Designing an antibody against 50S ribosomal protein L13

This site on 50S ribosomal protein L13 mixes aromatic and other nonpolar side chains with charged, mostly basic loops. An antibody Fv must cover the nonpolar patches while finding partners for any polar groups it takes out of water.

The target sequence is: MTIIKTHTGTVITKDGPQVKKLHQTVRMWVVGKNEFYHKGTGRRHFAENTRRRLLLDTIKPIGVKHV

The starting antibody is: VH: QVQLQESGPGLVKPSETLSLTCTVSGGSSSGRIQYWGWIRQPPGKGLEWIGSIDSTGEPDYNPSLKSRVTISVDTSKNQFSLKMNSMTAADTAVYYCARIEILRLGDDDSSNAAGFAYWGQGTLVTVSS VL: QSALTQPPSVSGAPGQRVAISCTGSSADNFEGSSFHWYQQLPRTAPKLLIYGDDRRPSGVPDRFSGSQSGTSASLVITGLQPEDEADYFCQSFDISLEADVFGTGTKVTVL

The predicted pose of the binder on its target:
């Protein structure tokens, strides 16, 4: 199944900030396989370290196509 | 080597509170967040996740048990604990503590998985009227 | 409702291939999360057998293999041996509930 991404957000990585496509559940922002961020904090679920995190203030809807 | 050992009473009366401690020894922390979990298994039955806790003290609970479960950690003693209120005969099980490992699937932390990599031997808790 | 269903039992003769399925009650509950497998020998604690769908920890023989296809996961044992007689559990993370879920378990019997 293909899950449609609805938002973008910036993730801080070891290689600097990166813009990622997101979809959501009730409590998570989901980037991809095994990559989930808590909506309240932007911390990664099962984080290896605290550096990798989603910047909640950068999250915005993906624009709809103008016809 | 990471080793885990459950300790606590093997017999609990109905309606009382179960209190278990898991002592963790071996292994090293290189500044990474550590994760531990409690899992139980009724005799002859399957595994049920009770909850998990990280080294910052943030717990997660099985929604079906959340109202009566508290997990806490004392990193200075390398211990984490389980309290489960209002025990009944249905709670009779072997209780395991386990360490969750963050397992890299590629070269960096963008592609990883979390599995229960190390388990204690388990302790039977019997709820007897 | 979040559940991972496995067949209660499978059996095979020594040297045969057996496969164990692990299927979520809803396909979307576990999409985006890896599946793990555990072997539980009689009267022992579970042991991590497969992680990240298809990876083997050090010391696990290569006759054990895992895979995931969309809605389900599979564990395959080739060259079945008497010491493989055990209970096997899959496990994954339900993203919607924020909960770890173990499968119902499969007893493998070596004939």
């Amino acid at each position: 199944m293909t899950i449609i991404k609805t938002h973008t957000g910036t993730v801080i990585t070891k290689d600097g900030p990166q813009v990622k496509k997101l979809h959501q559940t009730v409590r998570m922002w989901v980037v991809g396989k095994n990559e989930f961020y808590h909506k309240g904090t932007g911390r990664r679920h099962f984080a290896e370290n605290t550096r990798r995190r989603l910047l909640l203030d950068t999250i915005k809807p993906i624009g709809v196509k103008h016809v | 080597q990471v080793q885990l050992q459950e300790s606590g009473p093997g017999l609990v009366k109905p309606s009382e509170t179960l209190s278990l401690t898991c002592t963790v020894s071996g292994g090293s922390s290189s500044g990474r967040i550590q994760y531990w979990g409690w899992i139980r298994q009724p005799p002859g039955k399957g595994l049920e996740w009770i909850g998990s806790i990280d080294s910052t003290g943030e717990p997660d609970y099985n929604p079906s048990l959340k109202s009566r479960v508290t997990i806490s950690v004392d990193t200075s003693k390398n211990q984490f604990s389980l309290k489960m209120n209002s025990m009944t005969a249905a709670d009779t099980a072997v209780y395991y503590c386990a360490r969750i490992e963050i397992l890299r699937l590629g070269d960096d932390d963008s592609s990883n998985a979390a599995g229960f990599a190390y388990w204690g031997q388990g302790t039977l808790v019997t709820v007897s009227s | 409702q979040s559940a991972l269903t496995q067949p209660p039992s499978v059996s095979g003769a020594p040297g045969q291939r057996v496969a164990i399925s692990c299927t979520g009650s809803s396909a979307d509950n576990f999409e985006g999360s890896s599946f793990h497998w555990y072997q539980q020998l009689p009267r022992t604690a579970p042991k991590l057998l497969i992680y990240g769908d298809d990876r083997r920890p050090s010391g696990v023989p290569d006759r054990f293999s895992g895979s995931q296809s969309g809605t389900s996961a599979s564990l395959v044992i080739t060259g079945l041996q008497p010491e493989d007689e055990a209970d096997y559990f899959c496990q994954s993370f339900d993203i919607s509930l924020e909960a770890d879920v173990f499968g119902t378990g499969t007893k493998v019997t070596v004939l």

All structures and changes in binding here come from computation, not experiment. H: and L: mark the antibody's heavy and light chains, unprefixed residues belong to the target, and numbering runs sequentially along each chain.

1. H:Arg32 lies against Glu48 and forms a salt bridge with it. What does H:R32S do? It is predicted to leave binding about the same. Serine only grazes Glu48, suggesting that the salt bridge contributes little net benefit. The starting antibody remains the best design so far.

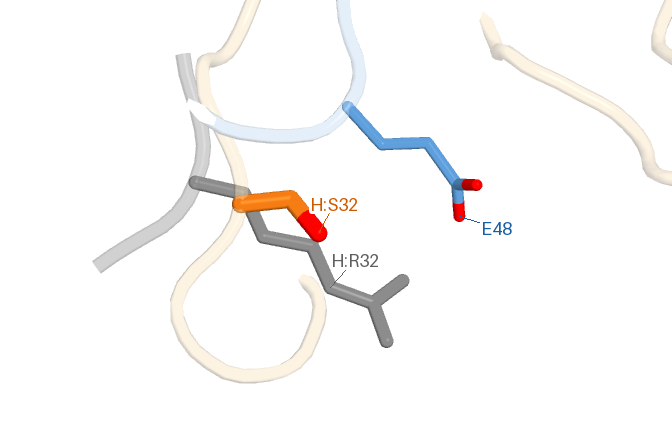
H:R32S beside Glu48, with the old side chain gray, the new one orange and the target blue. Here and below, any dashes link polar atoms that lie close in one sampled model; the discussion ignores those that don't recur across predictions.

2. H:Asp108 rests on Lys14 near the like-charged Asp15, while L:Asp28 has no lasting target contact. What follows from H:D108S with L:D28N? Predicted binding hardly moves, and neither is kept. The serine brushes Lys14 and the asparagine Ile3. Reduced repulsion and a new hydrogen bond from L:Glu98 to Thr25 may offset losses that include the H:Arg32 salt bridge.

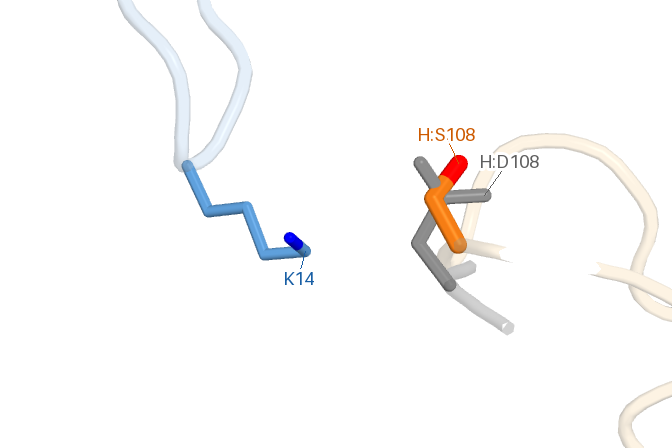
H:D108S beside Lys14.

3. Does it matter if H:I102V shortens the isoleucine lying against Phe46 and Glu48? Binding is predicted to hold steady, and isoleucine stays. Valine reaches the same residues, so the extra carbon appears dispensable.

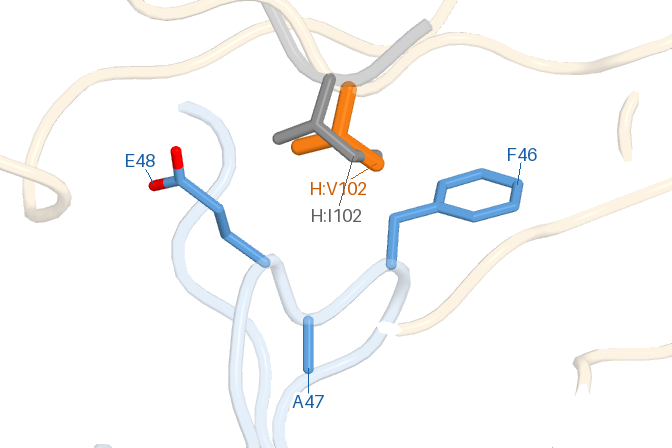
H:I102V with Phe46, Ala47 and Glu48.

4. What if H:R32N replaces the arginine paired with Glu48, and L:D28S the aspartate that lacks a steady partner? No appreciable change in binding is predicted, so neither is adopted. Asparagine scarcely reaches Glu48 and serine finds no stable contact, again suggesting that this salt bridge is optional.

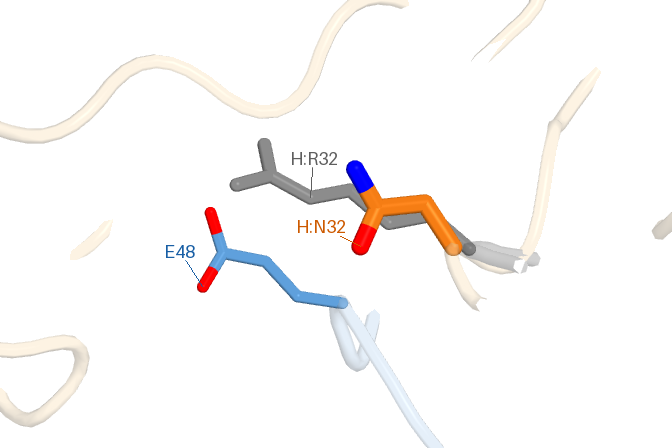
H:R32N beside Glu48.

5. H:Arg104 also forms a salt bridge with Glu48. How does H:R104N fare? The design is predicted to bind much as before and is set aside. Asparagine makes no lasting target contact. Perhaps H:Arg32 is partner enough for Glu48, or the ion pair barely repays the cost of shedding water.

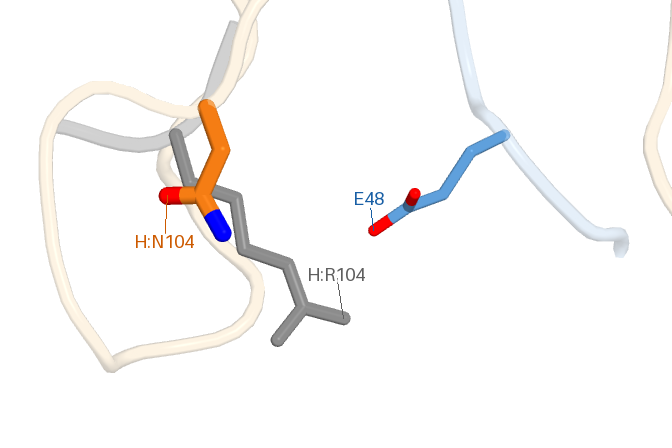
H:R104N beside Glu48.

6. H:Asp109 pairs with Arg52, hydrogen-bonds to Asn49 and, through its backbone, to Arg44, and sits near the like-charged Glu48. What does H:D109E change? Predicted binding stays level, and aspartate is retained. Glutamate loses the Asn49 bond but preserves the arginine contacts, which may matter more than side-chain length.

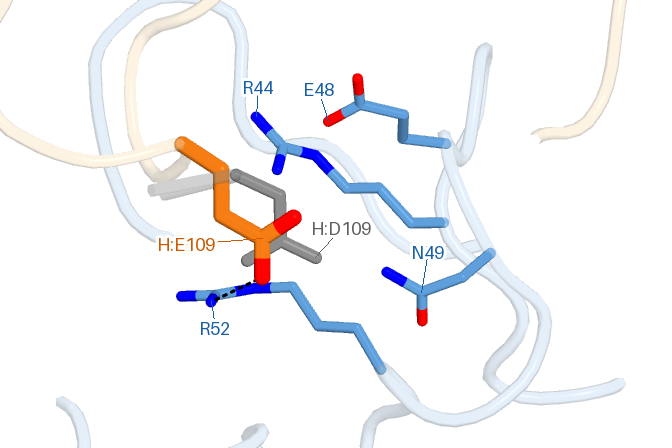
H:D109E among Arg44, Glu48, Asn49 and Arg52.

7. H:Ile33 nestles against Ala47, Asn49 and Thr50, and its backbone hydrogen-bonds to that of Glu48. What is the effect of H:I33L? It is predicted to make little difference to binding and is not kept. Leucine preserves these contacts and also leans on Glu48, so either aliphatic shape seems to fit.

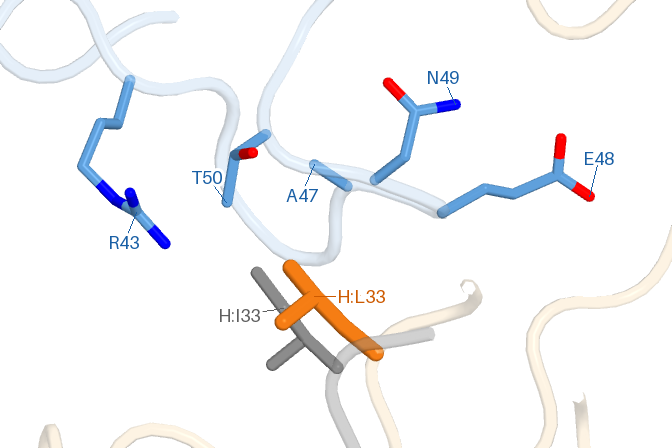
H:I33L with Arg43, Ala47, Glu48, Asn49 and Thr50.

8. What happens when H:I33Y puts a ring in place of that isoleucine, against the loop from Ala47 to Thr50? The substitution is predicted to diminish binding and is dropped. Tyrosine only skims Ala47, and the backbone bond to Glu48 disappears. The ring is probably too bulky to let the backbones meet.

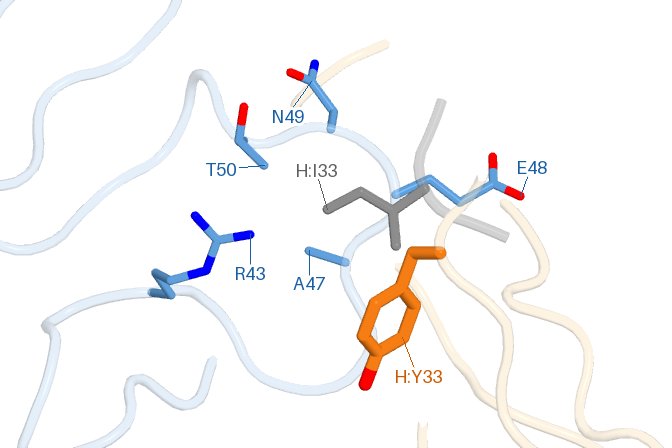
H:I33Y with Arg43, Ala47, Glu48, Asn49 and Thr50.

9. H:Tyr35 contacts Phe46 and Ala47 and hydrogen-bonds to the Ala47 backbone, whereas H:Pro59 has no steady target contact. How do H:Y35H and H:P59T perform together? They are predicted to boost binding, and both enter the best design so far. Histidine keeps the Phe46 contact and the hydrogen bond, threonine finds no partner, and H:Glu58 gains a salt bridge with Arg43. The smaller ring may fit better, or removing proline may free the neighboring glutamate; the effects cannot be separated.

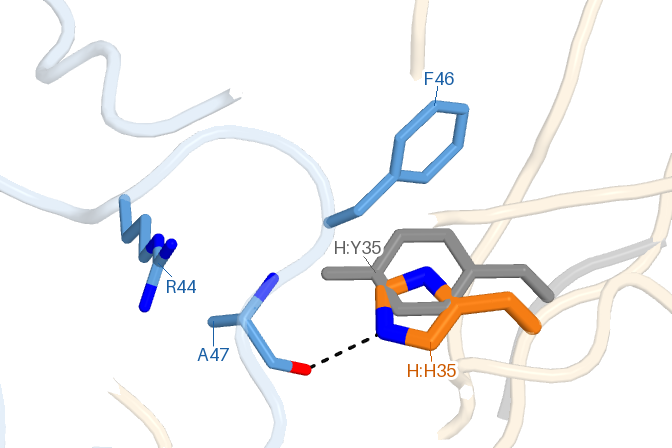
H:Y35H with Arg44, Phe46 and Ala47.

10. H:Ile102 touches Phe46 and Glu48, and L:Ser34 hydrogen-bonds to Asn34 through side chain and backbone. What comes of combining H:I102V with L:S34A? Predicted binding diminishes, and the pair is discarded. Valine keeps its contacts, but alanine holds Asn34 only through its backbone. Since H:I102V alone is neutral in the starting antibody, the missing hydroxyl is the likelier cause.

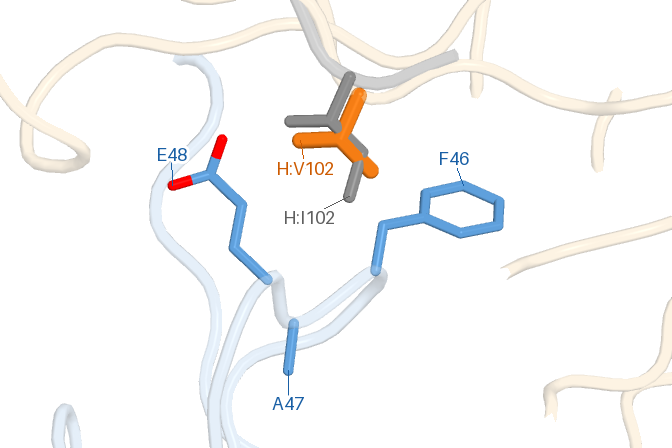
H:I102V with Phe46, Ala47 and Glu48.

11. L:Gly32 shares a backbone hydrogen bond with Asn34. What does adding a side chain through L:G32L do? A boost in binding is predicted, and leucine is carried forward. It preserves that bond while settling against the target's Gly32 and Lys33. The added packing plausibly outweighs a lost contact between L:Glu31 and Ile3.

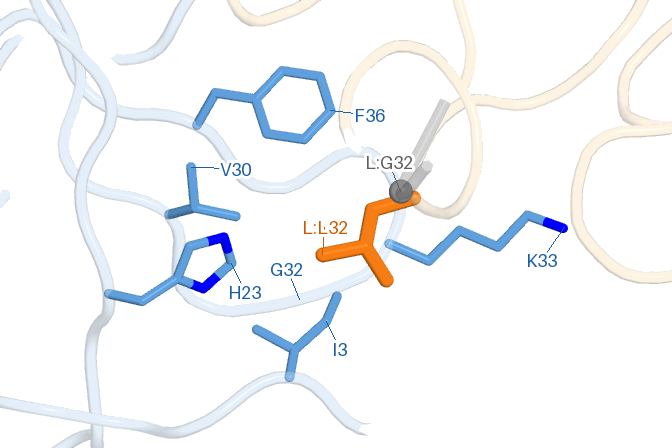
L:G32L among Ile3, His23, Val30, Gly32, Lys33 and Phe36.

12. H:His35 touches Phe46 and bonds to the Ala47 backbone, while L:Leu32 covers Gly32 and Lys33. What if H:H35F and L:L32F make both phenylalanine? Together they are predicted to diminish binding, so neither stays. L:Phe32 additionally reaches Ile3, His23 and Val30, while H:Phe35 lies against Phe46 and Ala47 without the hydrogen bond. Leaving that backbone group unpaired may cost more than the packing returns, though either substitution could be responsible.

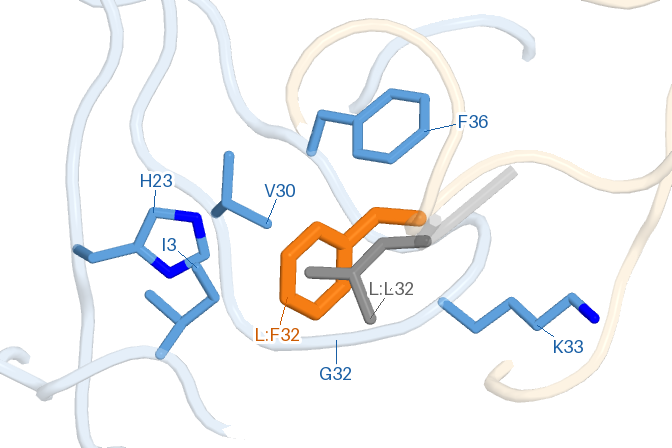
L:L32F among Ile3, His23, Val30, Gly32, Lys33 and Phe36.

13. H:Asp60 lightly contacts His38 and His45, as L:Ser33 does Lys33, Asn34 and Phe36. Where do H:D60N and L:S33P lead? The prediction is diminished binding, and both are left behind. Asparagine grazes His45, proline presses on Phe36, and L:Leu32 loses its contact with Lys33. Proline may distort its loop, or the lost negative charge may matter near this basic surface; the contacts do not settle it.

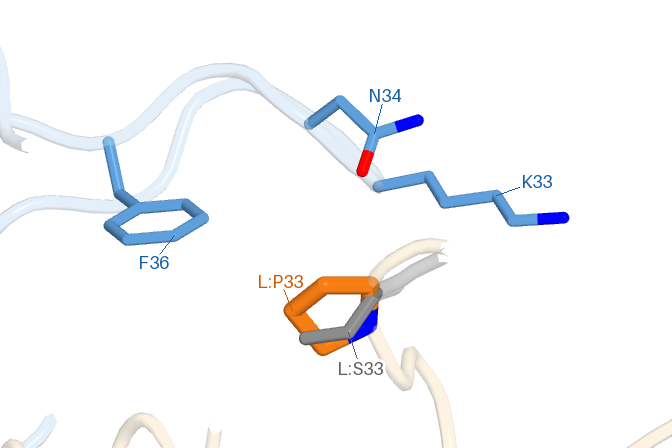
L:S33P with Lys33, Asn34 and Phe36.

14. How does the interface respond when L:S34D replaces the serine hydrogen-bonded to Asn34? This is predicted to diminish binding, so serine remains. Aspartate keeps the hydrogen bonding, rests against Asn34 and adds a salt bridge with Lys33, so the contacts do not explain the result. Partly burying a carboxylate may cost more than the bridge repays.

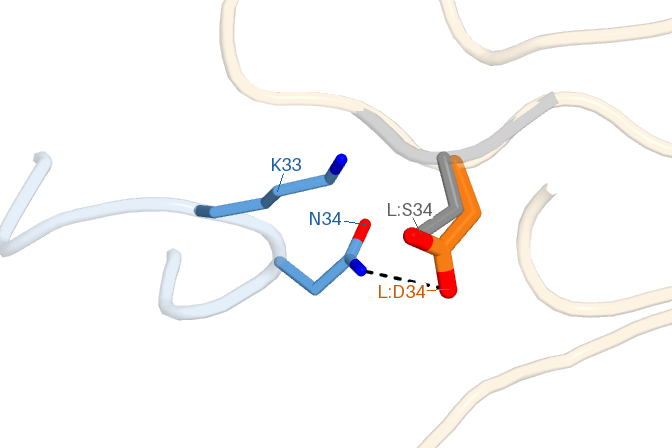
L:S34D beside Lys33 and Asn34.

15. In the best design so far, H:Asn112 hydrogen-bonds to Glu48, and L:Phe30 has no stable target contact. What do H:N112T and L:F30G bring? The pair is predicted to boost binding and is kept. Threonine hydrogen-bonds to Arg44 and, backbone to backbone, to Asn34, while glycine makes no steady contact. Elsewhere, H:Asp60 bonds to His45, H:Leu105 meets Asn34 and L:Glu31 regains Ile3, although L:Leu32 slips off Lys33. The loops may settle into a better fit, but neither substitution can be credited alone.

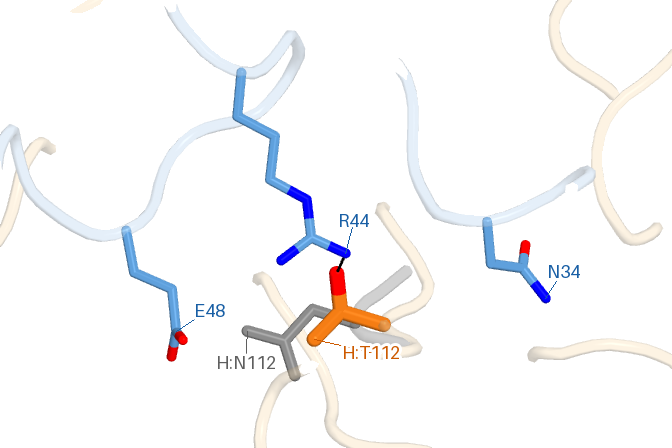
H:N112T with Asn34, Arg44 and Glu48.

16. H:Thr56 hydrogen-bonds to Arg43, which H:Glu58 now only brushes. What results from H:T56Y with H:E58F? Binding is predicted to diminish, and the pair is rejected. Tyrosine lies against Arg43 without the hydrogen bond, phenylalanine meets His38 and His45, and packing elsewhere on Asn34, His23 and Met28 is lost. The rings may gain local contact by displacing the rest of the interface.

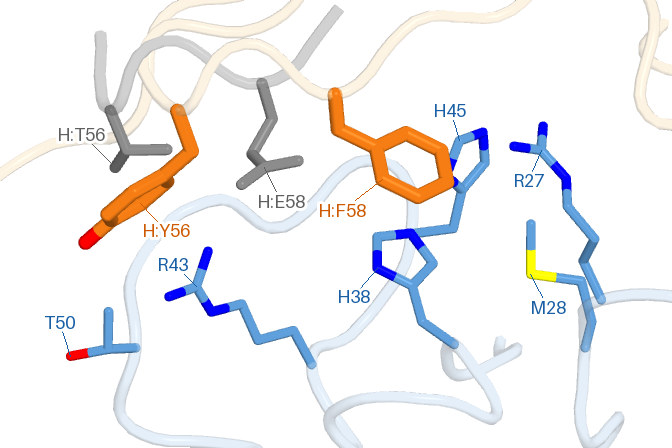
H:T56Y and H:E58F with Arg27, Met28, His38, Arg43, His45 and Thr50.

The best design overall is design 15, which carries H:Y35H, H:P59T, H:N112T, L:F30G and L:G32L. It is predicted to bind far better than the starting antibody, and its interface is modelled with confidence.

Its sequence is: VH: QVQLQESGPGLVKPSETLSLTCTVSGGSSSGRIQHWGWIRQPPGKGLEWIGSIDSTGETDYNPSLKSRVTISVDTSKNQFSLKMNSMTAADTAVYYCARIEILRLGDDDSSTAAGFAYWGQGTLVTVSS VL: QSALTQPPSVSGAPGQRVAISCTGSSADNGELSSFHWYQQLPRTAPKLLIYGDDRRPSGVPDRFSGSQSGTSASLVITGLQPEDEADYFCQSFDISLEADVFGTGTKVTVL

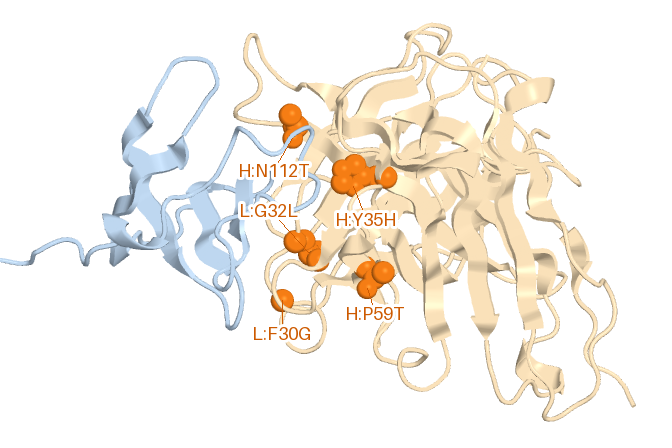
The final complex, with the target pale blue, the antibody pale orange and the side chains that differ from the start as orange spheres.

For this target, the predictions favor moderate nonpolar packing framed by hydrogen bonds. H:Ile102, H:Ala114 and L:Phe93 cover Phe46, and L:Ile95 covers Met28 and Phe36. Acidic H:Asp109, L:Asp53 and L:Glu98 meet Arg52, Lys33 and Arg27, respectively. Most of these positions are untested, though valine can stand in for H:Ile102 and glutamate for H:Asp109.

The predictions also favor isoleucine or leucine at H:33, a ring that can hydrogen-bond to the Ala47 backbone at H:35, and a small neutral hydroxyl facing Asn34 at L:34. Leucine is preferred to glycine at L:32, although its packing does not all persist. Threonine at H:59 is favored in company with H:His35, and threonine at H:112 in company with L:Gly30, while the arginines paired with Glu48 appear individually dispensable. The models argue against tyrosine at H:33, aspartate or probably alanine at L:34, H:D60N combined with L:S33P, paired phenylalanines at H:35 and L:32, and paired aromatics at H:56 and H:58. On this surface, extra packing or a new salt bridge does not by itself ensure stronger predicted binding.